# Mutating a helical minibinder against a MoaD/ThiS family protein

An exposed phenylalanine stands out on one strand of the target, a bacterial MoaD/ThiS family protein. Leucines and a threonine share the strands with it, while arginines, glutamates and glycine-containing loops make up much of the rest of the site.

Target sequence: MAVVEFLGDLRKAAGRSTLDLEAGSVSGLLAALGNAISVQFASLLFNDGALQPDVEVLVNGRNIEFLQGLETDLGPTDRVTIFYSGVRGFPGG

Starting binder, 64 residues: SREAKFEALEKEAMEALEKALAEGKSKDEIDEIAIKYLRQLNYLGNNVGVKEILEFIDKINENQ

Folding the sequences together gives this model.
């Protein structure tokens, strides 16, 4: 299972710092968060197959924009870090 | 000078995080410091600095 880590406002929205999930890709991981946490939380991260603005996703410390984006493959030893990098606070509303 | 900023930013990030922890800053405050530097270090391609910050955060999470 991959380990997902939430920082800042997303940690508070998720209600936890980390979570273990089984997923083969970043897009699969994000979809699984709807079941593991809530549909409302997952919608803060992505909608219609695209990340919400200013949501950053790192795989083993590397932003997915430098990898294969949402199609980036994940394995059981991977760590995924998710945070909101916006300057005016979390967009959750 | 990109190389100089690269190394200086990594050091600055770790000093800020360690200072915040020593001062008893909240997890929220530490996360905000980490996010600030993670964004900058990733833009510069400083994978070592990014991994150091994430390891620092992991240690804090383990102690919760």

All structures and outcomes here are computed predictions, and none has been checked by experiment.

The binder meets the target with its second and third helices. On helix 2, Lys27, Asp28 and Asp31 gather around the target's Arg11, while Ile35 and Leu38 rest on the target's Phe83. On helix 3, Val50, Leu54 and Asp58 meet target Gly61, Thr81 and Arg79, respectively. Each step mutates the current lead, meaning the best binder design so far, and is compared with it.

## Step 1

The predicted outcome of Lys27→Gln and Gln64→Thr for engagement of the target is essentially no change. Binder Lys27 lies against target Arg11, putting positive charges close together. Glutamine keeps the contact without the charge, but that relief appears to count for little here. Binder position 64, at the chain's end, has no lasting contact in either form. The starting design remains the current lead.

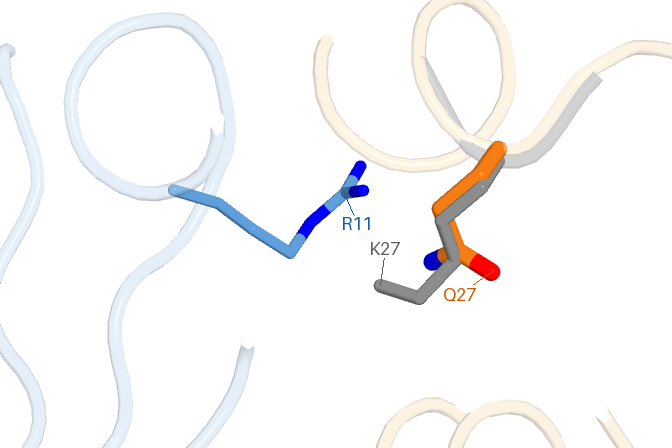
Lys27→Gln beside target Arg11, with the old side chain in gray, the new one in orange and the target's residues in blue. Only one of the repeated predictions is pictured each time, with dashes for its possible hydrogen bonds; a bond that most other predictions lack is treated as absent in the text.

## Step 2

Leu38→His, Arg39→Lys and Leu54→Trp, when placed in the current lead, shift predicted binding unfavorably. In the lead, the leucines cover target Phe83 and Thr81, and Arg39 hydrogen-bonds to the backbone of target Ser85. The variant cannot be placed reliably, so its contacts are unknown. A polar ring, a shorter basic side chain or a bulky indole could each be responsible, and all are dropped.

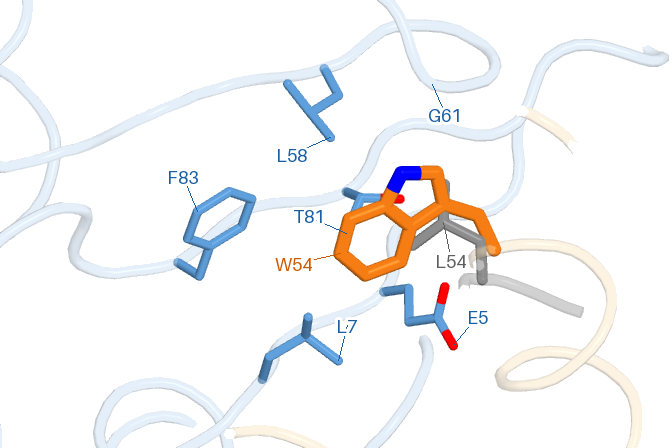
Leu54→Trp among target Leu7, Leu58, Thr81 and Phe83.

## Step 3

The thing to know about Asn47→Ala with Leu54→Asn is that the pair greatly weakens the modelled interaction. Binder Asn47 only grazes target Arg62, whereas Leu54 sits against target Thr81. No dependable arrangement emerges for the variant. Putting a polar amide into the leucine's packing site is the likelier cause, though the mutations are not tested apart. Neither is kept.

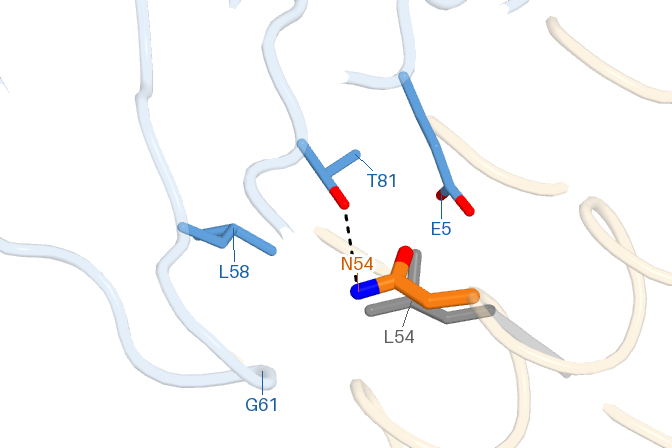
Leu54→Asn with target Glu5, Leu58, Gly61 and Thr81.

## Step 4

If Asp28→Glu and Asp31→Gln are made, binding is expected to be compromised. Binder Asp31 nestles against target Leu7 and Gly8, hydrogen-bonds to that glycine's backbone and forms a salt bridge with target Arg11. Glutamine retains the backbone bond but loses the packing on the glycine and offers the arginine only a neutral hydrogen bond. Binder Glu28 still pairs with target Arg11 but lets go of target Lys12.

Elsewhere, binder Lys27 leaves the arginine and binder Ile57 reaches target Leu7. Weaker charge pairing plausibly explains the loss, and the lead stays.

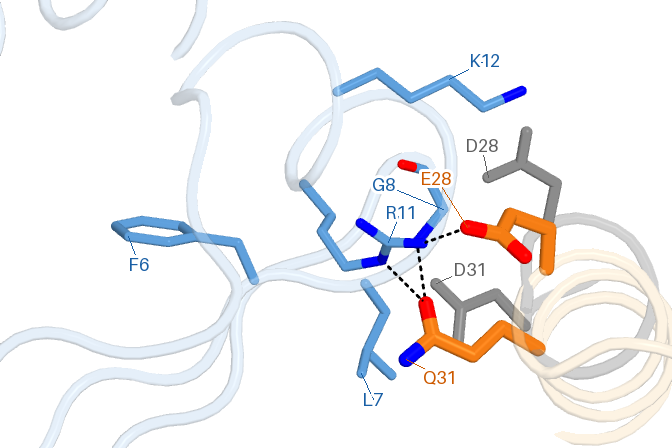
Asp31→Gln and Asp28→Glu near target Leu7, Gly8, Arg11 and Lys12.

## Step 5

Swapping in Glu32→Pro and Ile35→Tyr is predicted to leave a much weaker binder. Binder Glu32 has no regular partner on the target, but proline in mid-helix removes a backbone hydrogen bond and may distort helix 2. Tyrosine may also be too large for the place Ile35 fills against target Leu7 and Phe83. With the variant's position uncertain, both explanations are inferences. The pair is discarded.

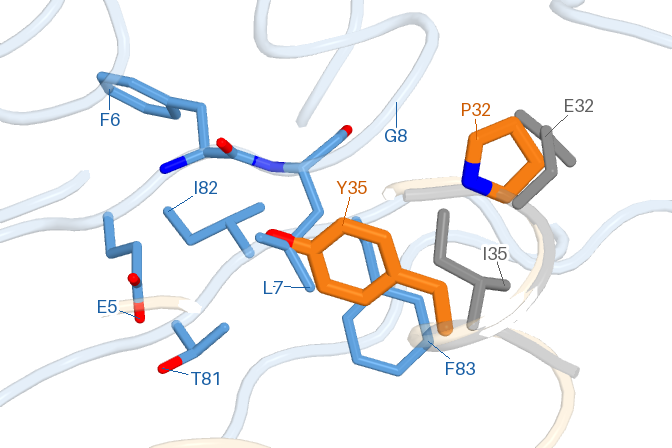
Ile35→Tyr and Glu32→Pro, overlaid on the earlier design's pose, with target Leu7, Gly8 and Phe83.

## Step 6

Per the model, Lys27→Glu, Val50→His and Ile57→His together probably lower affinity sharply. Glutamate should in principle suit the neighboring target Arg11. However, binder Val50 lies against target Gly61, where a histidine ring may lack room, and Ile57 skims target Glu5 and Leu7. There is no trustworthy complex from which to assign blame, and the lead is unchanged.

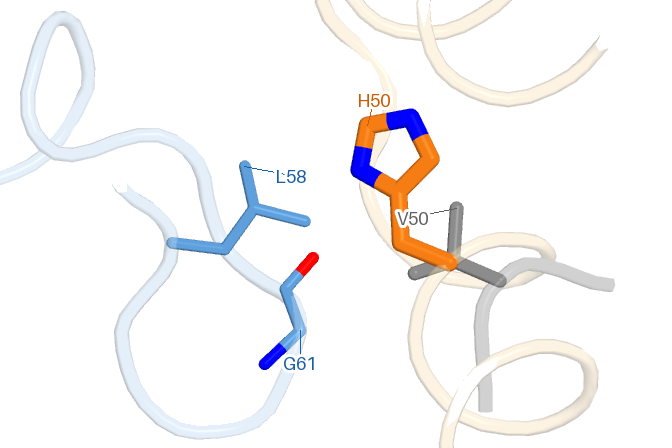
Val50→His next to target Leu58 and Gly61.

## Step 7

The computed outcome of Lys27→Asp, Leu38→Tyr and Leu54→Thr for target engagement is a loss. The replaced residues touch target Arg11, Phe83 and Thr81, respectively, and where their successors sit is unresolved. Any attraction between aspartate and arginine may be outweighed by a larger ring at binder position 38 or a shorter, more polar side chain at 54. None is carried forward.

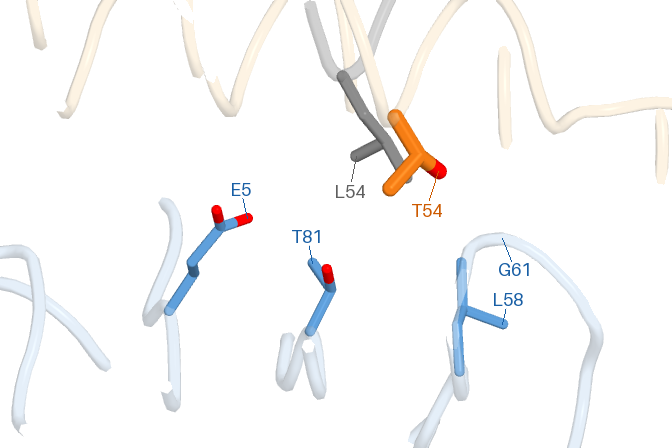
Leu54→Thr with target Glu5, Leu58, Gly61 and Thr81.

## Step 8

Asp28→Glu and Gln64→Ser, when placed in the current lead, leave predicted binding about where it was. Binder Glu28 gives up the aspartate's salt bridges with target Arg11 and Lys12 and merely brushes the lysine. Binder Asn61 gains a hydrogen bond to the arginine as Lys27 stops packing against it, and position 64 remains free of the target.

The lead stays. Since glutamate at 28 is tolerated here, Asp31→Gln becomes the likelier source of the loss in step 4.

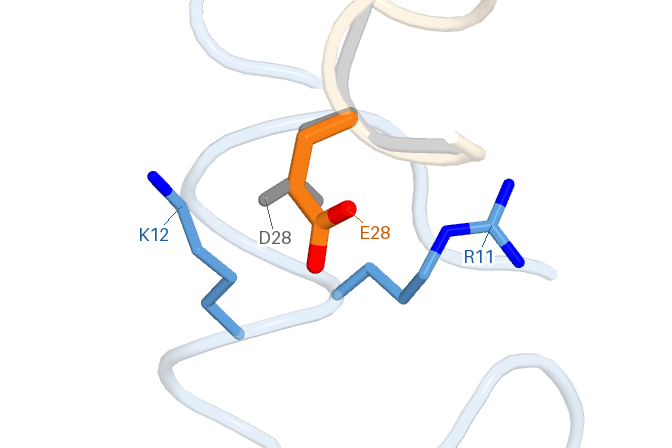
Asp28→Glu beside target Arg11 and Lys12.

## Step 9

The thing to know about Asp31→Val with Gly45→Tyr is that the pair severely weakens the predicted interaction. Valine's side chain can neither pair with target Arg11 nor hydrogen-bond to the backbone of target Gly8. Binder Gly45 is a loop residue at the fringe of target Arg62, and tyrosine could strain that turn. The variant has no well-defined binding mode, so either may contribute. Both are rejected.

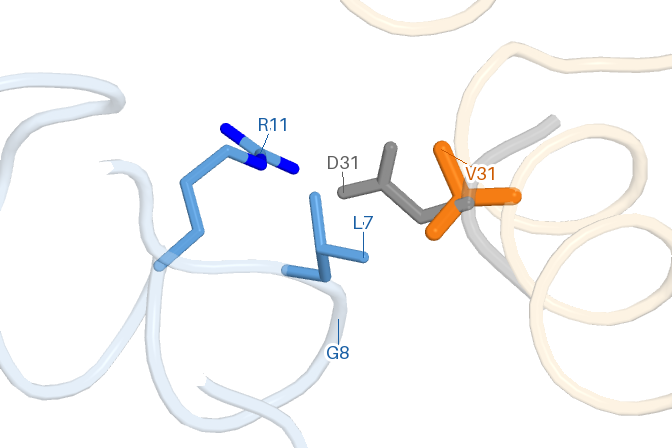
Asp31→Val with target Leu7, Gly8 and Arg11.

## Step 10

If Leu38→Ile and Asn47→Pro are made, binding is expected to improve. Binder Ile38 keeps the hydrophobic contact with target Phe83 using a differently branched side chain. Pro47 lightly touches target Gly61 and Arg62 from the start of helix 3, where proline is easily accommodated and may steady the backbone.

Binder Arg39 now leans on target Phe83 and Lys51 on target Asn60, although Asn61 loses its hydrogen bond to target Glu5. The gain may reflect a subtly better fit, and it belongs to the pair. This variant becomes the current lead.

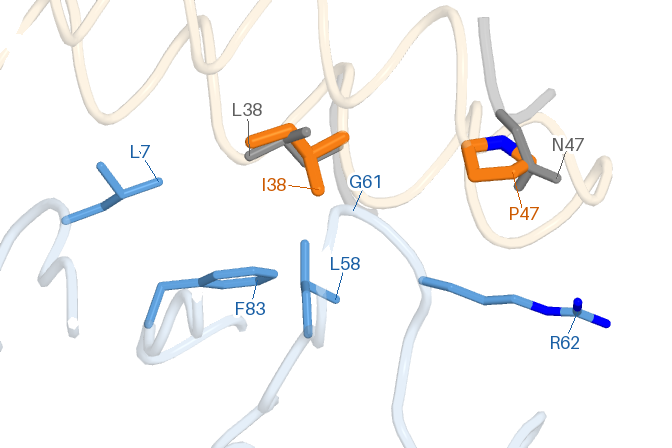
Leu38→Ile and Asn47→Pro with target Leu58, Gly61, Arg62 and Phe83.

## Step 11

Swapping in Lys27→Met, Asn42→Val and Asn61→Asp is predicted to give a stronger binder. Met27 lies along target Arg11 without lysine's repelling charge. Binder position 61, previously marginal, now forms a salt bridge with that arginine and takes over the lysine's hydrogen bond to target Ser17. On helix 2, Val42 trades a hydrogen bond to the backbone of target Asn63 for nonpolar contact with target Leu58.

Binder Pro47 also settles onto target Arg62, while Asp28 loses its bridge to target Arg11 and Arg39 its packing on target Phe83. Better charge matching and new hydrophobic contact may both help. All three mutations enter the current lead.

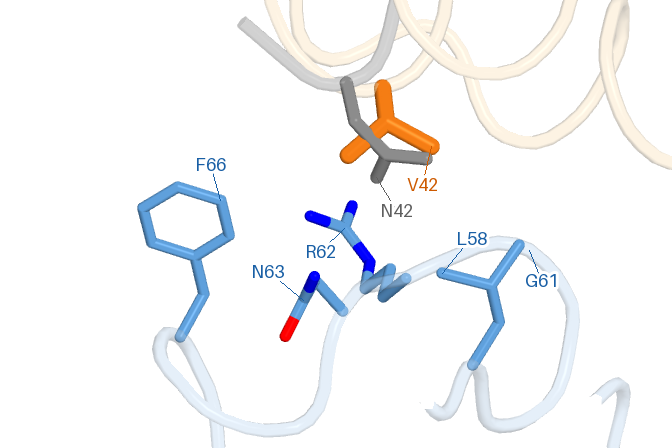
Asn42→Val among target Leu58, Arg62, Asn63 and Phe66.

## Step 12

Per the model, Lys51→Met with Glu55→Asp probably boosts affinity. Neither of these helix 3 positions holds a consistent target contact in the current lead. After mutation, methionine rests against target Asn60 and Arg79, and aspartate forms a salt bridge with the same arginine. This echoes the arrangement at target Arg11, with a flexible nonpolar neighbor and a carboxylate sharing an arginine. The wider interface likely explains the gain, and both mutations are kept.

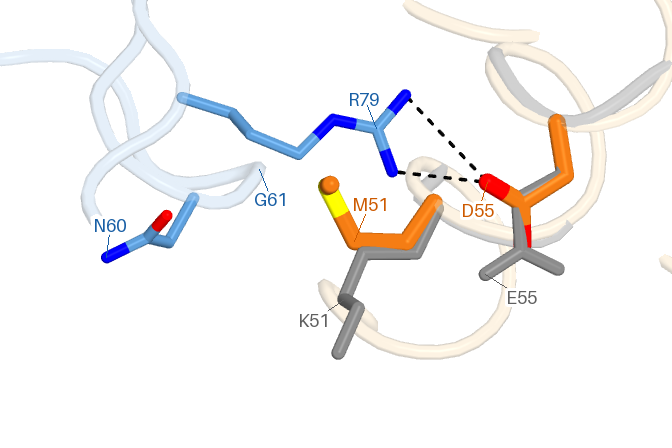
Lys51→Met and Glu55→Asp with target Asn60, Gly61 and Arg79.

## Step 13

The predicted outcome of Asp31→Ile and Ile35→Tyr for target engagement is a large loss. Isoleucine lacks the carboxylate that serves target Gly8 and Arg11, and tyrosine again puts a large ring where binder Ile35 fits against target Leu7 and Phe83. The new contacts cannot be read with confidence, but the result agrees with steps 5 and 9. The lead is retained.

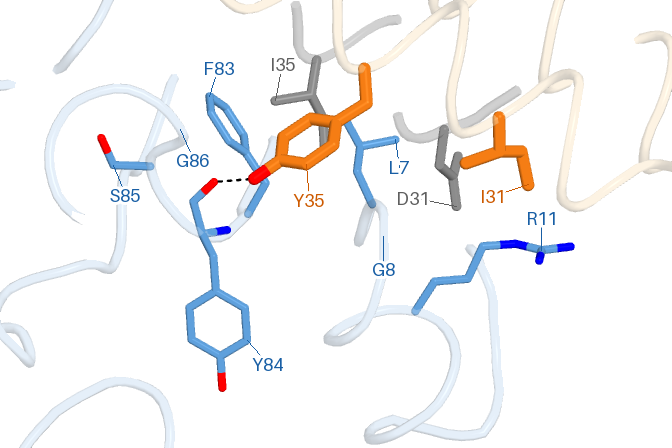
Ile35→Tyr and Asp31→Ile near target Leu7, Gly8, Arg11 and Phe83.

## Step 14

Met27→Lys, Ile38→Leu and Pro47→Asn, when placed in the current lead, shift modelled binding unfavorably. All three restore starting residues. Binder Leu38 still contacts target Phe83, but Asn47 only skirts the target's Gly61 and Arg62, and Lys27 brings positive charge back beside target Arg11.

Binder Asp61 loses its salt bridge to that arginine as Asp28 regains one, and Arg39 stops packing against target Ser85. The result supports the earlier mutations as a group, so they stay.

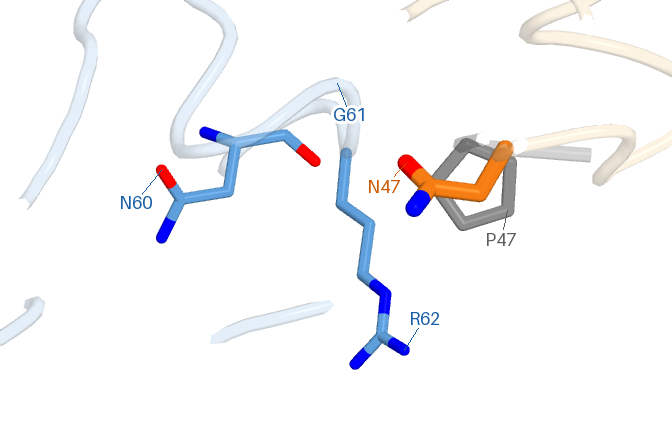
Pro47→Asn beside target Asn60, Gly61 and Arg62.

## Step 15

The thing to know about Asp31→Tyr, Ile38→Val and Leu54→Lys is that together they greatly weaken the computed interaction. They remove an acidic partner of target Arg11, shorten a side chain covering target Phe83 and put a charge where leucine meets target Thr81. Any of these could matter, and no credible placement of the variant is available to separate them. The set is dropped.

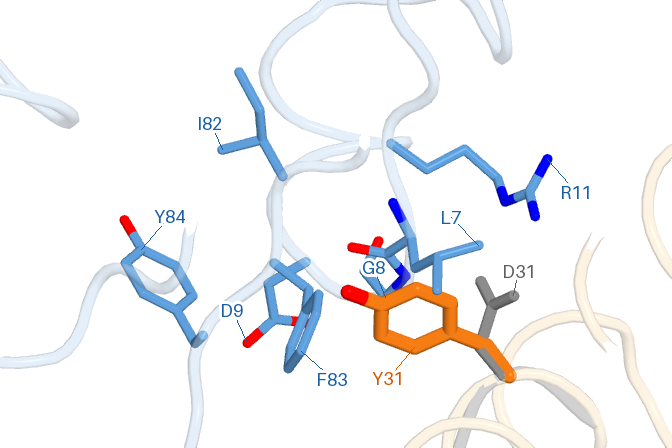
Asp31→Tyr, overlaid on the earlier design's pose, with target Leu7, Gly8, Arg11 and Phe83.

## Step 16

If Phe6→Gln and Ile57→Val are made, binding is expected to improve. Binder position 6, on helix 1, has no persistent target contact before or after. Val57, like the isoleucine, only grazes target Leu7 and Arg11. Binder Leu54 gains contact with target Leu7, perhaps because a smaller neighbor lets helix 3 settle, but the mutated residues' own contacts do not explain the result. Both mutations join the current lead.

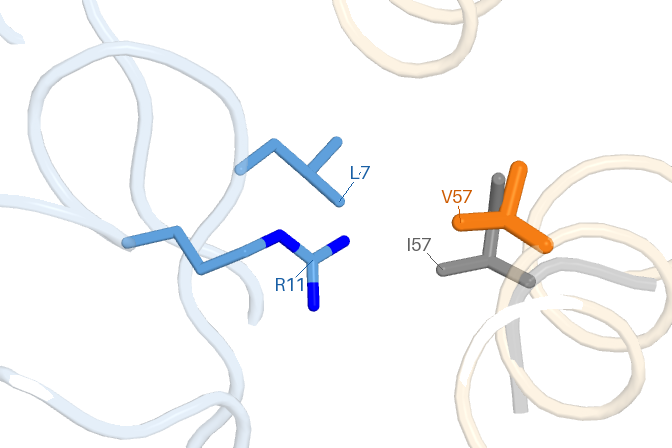
Ile57→Val near target Leu7 and Arg11.

## Step 17

Swapping in Ile35→Ser and Leu54→His is predicted to leave a far weaker binder. In the lead, these residues converge on target Leu7 from different helices, with Ile35 also touching target Phe83 and Leu54 target Thr81. A small hydroxyl and a polar ring would presumably break up this hydrophobic cluster, although the variant's geometry is uncertain. Neither is adopted.

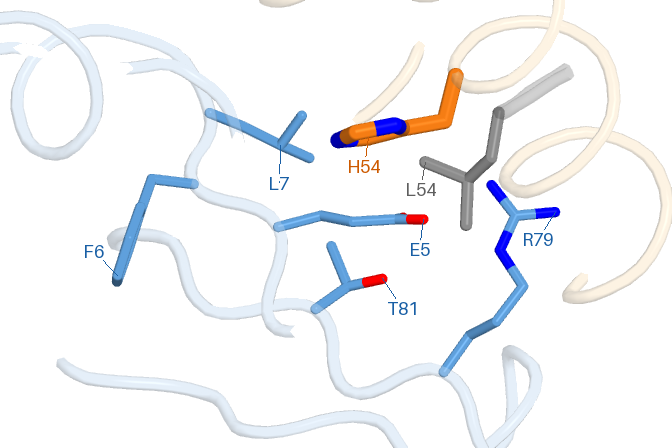
Leu54→His with target Glu5, Leu7, Arg79 and Thr81.

## Step 18

Per the model, Arg39→Met with Glu52→Lys probably does not alter affinity appreciably. Binder Arg39 forms a salt bridge with target Glu56 and a hydrogen bond to the backbone of target Ser85. Methionine loses both, yet lies against target Glu56, Phe83 and Ser85, and binder Ile35 also reaches that serine. Packing may therefore compensate for the polar bonds. Binder position 52 stays out of the interface, and the lead is unchanged.

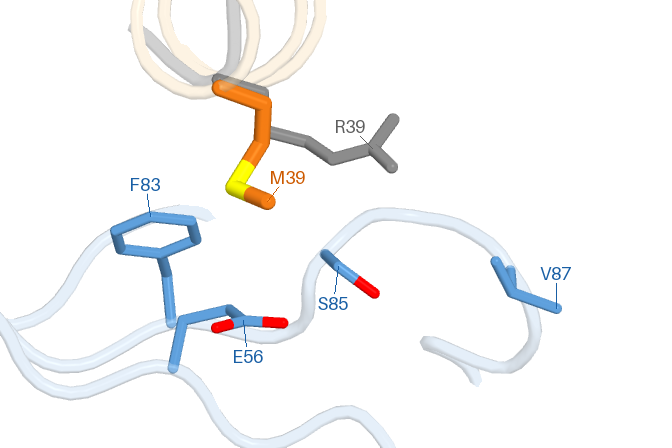
Arg39→Met among target Glu56, Phe83, Ser85 and Val87.

## The resulting design

The best design overall is the lead from step 16, which is predicted to bind far better than the start. It carries Phe6→Gln, Lys27→Met, Leu38→Ile, Asn42→Val, Asn47→Pro, Lys51→Met, Glu55→Asp, Ile57→Val and Asn61→Asp.

Final sequence: SREAKQEALEKEAMEALEKALAEGKSMDEIDEIAIKYIRQLVYLGNPVGVMEILDFVDKIDENQ

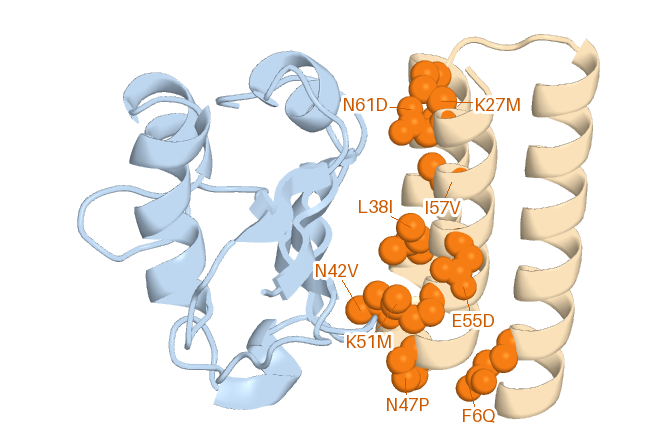
The whole final complex, with the target in pale blue, the binder in pale orange and side chains that differ from the start as orange spheres.

## What this target wants from a binder

The predictions favor medium-sized aliphatic side chains over the target's strands: binder Ile35 and Ile38 on target Phe83, Ile35 and Leu54 on target Leu7, and Val42 on target Leu58. Compact Pro47 and Val50 on the binder suit the target's loop around Gly61.

Around that center, they favor acids and nonpolar neighbors for the target's arginines. Target Arg11 takes binder Asp31, Asp61 and Met27, while target Arg79 takes binder Asp55, Asp58 and Met51. Binder Asp31 looks especially important, since it also bonds to the backbone of target Gly8 and every variant replacing it fares worse. Binder positions 28, 39, 52 and 64 appear more forgiving.

The predictions argue against removing the acid at binder position 31, placing polar or aromatic residues at 35, 38, 50 or 54, and putting proline in the middle of helix 2. Because every mutation comes with others, these preferences are inferred from combinations. Together they point to a snug aliphatic center bordered by aspartates that meet the target's positive charges.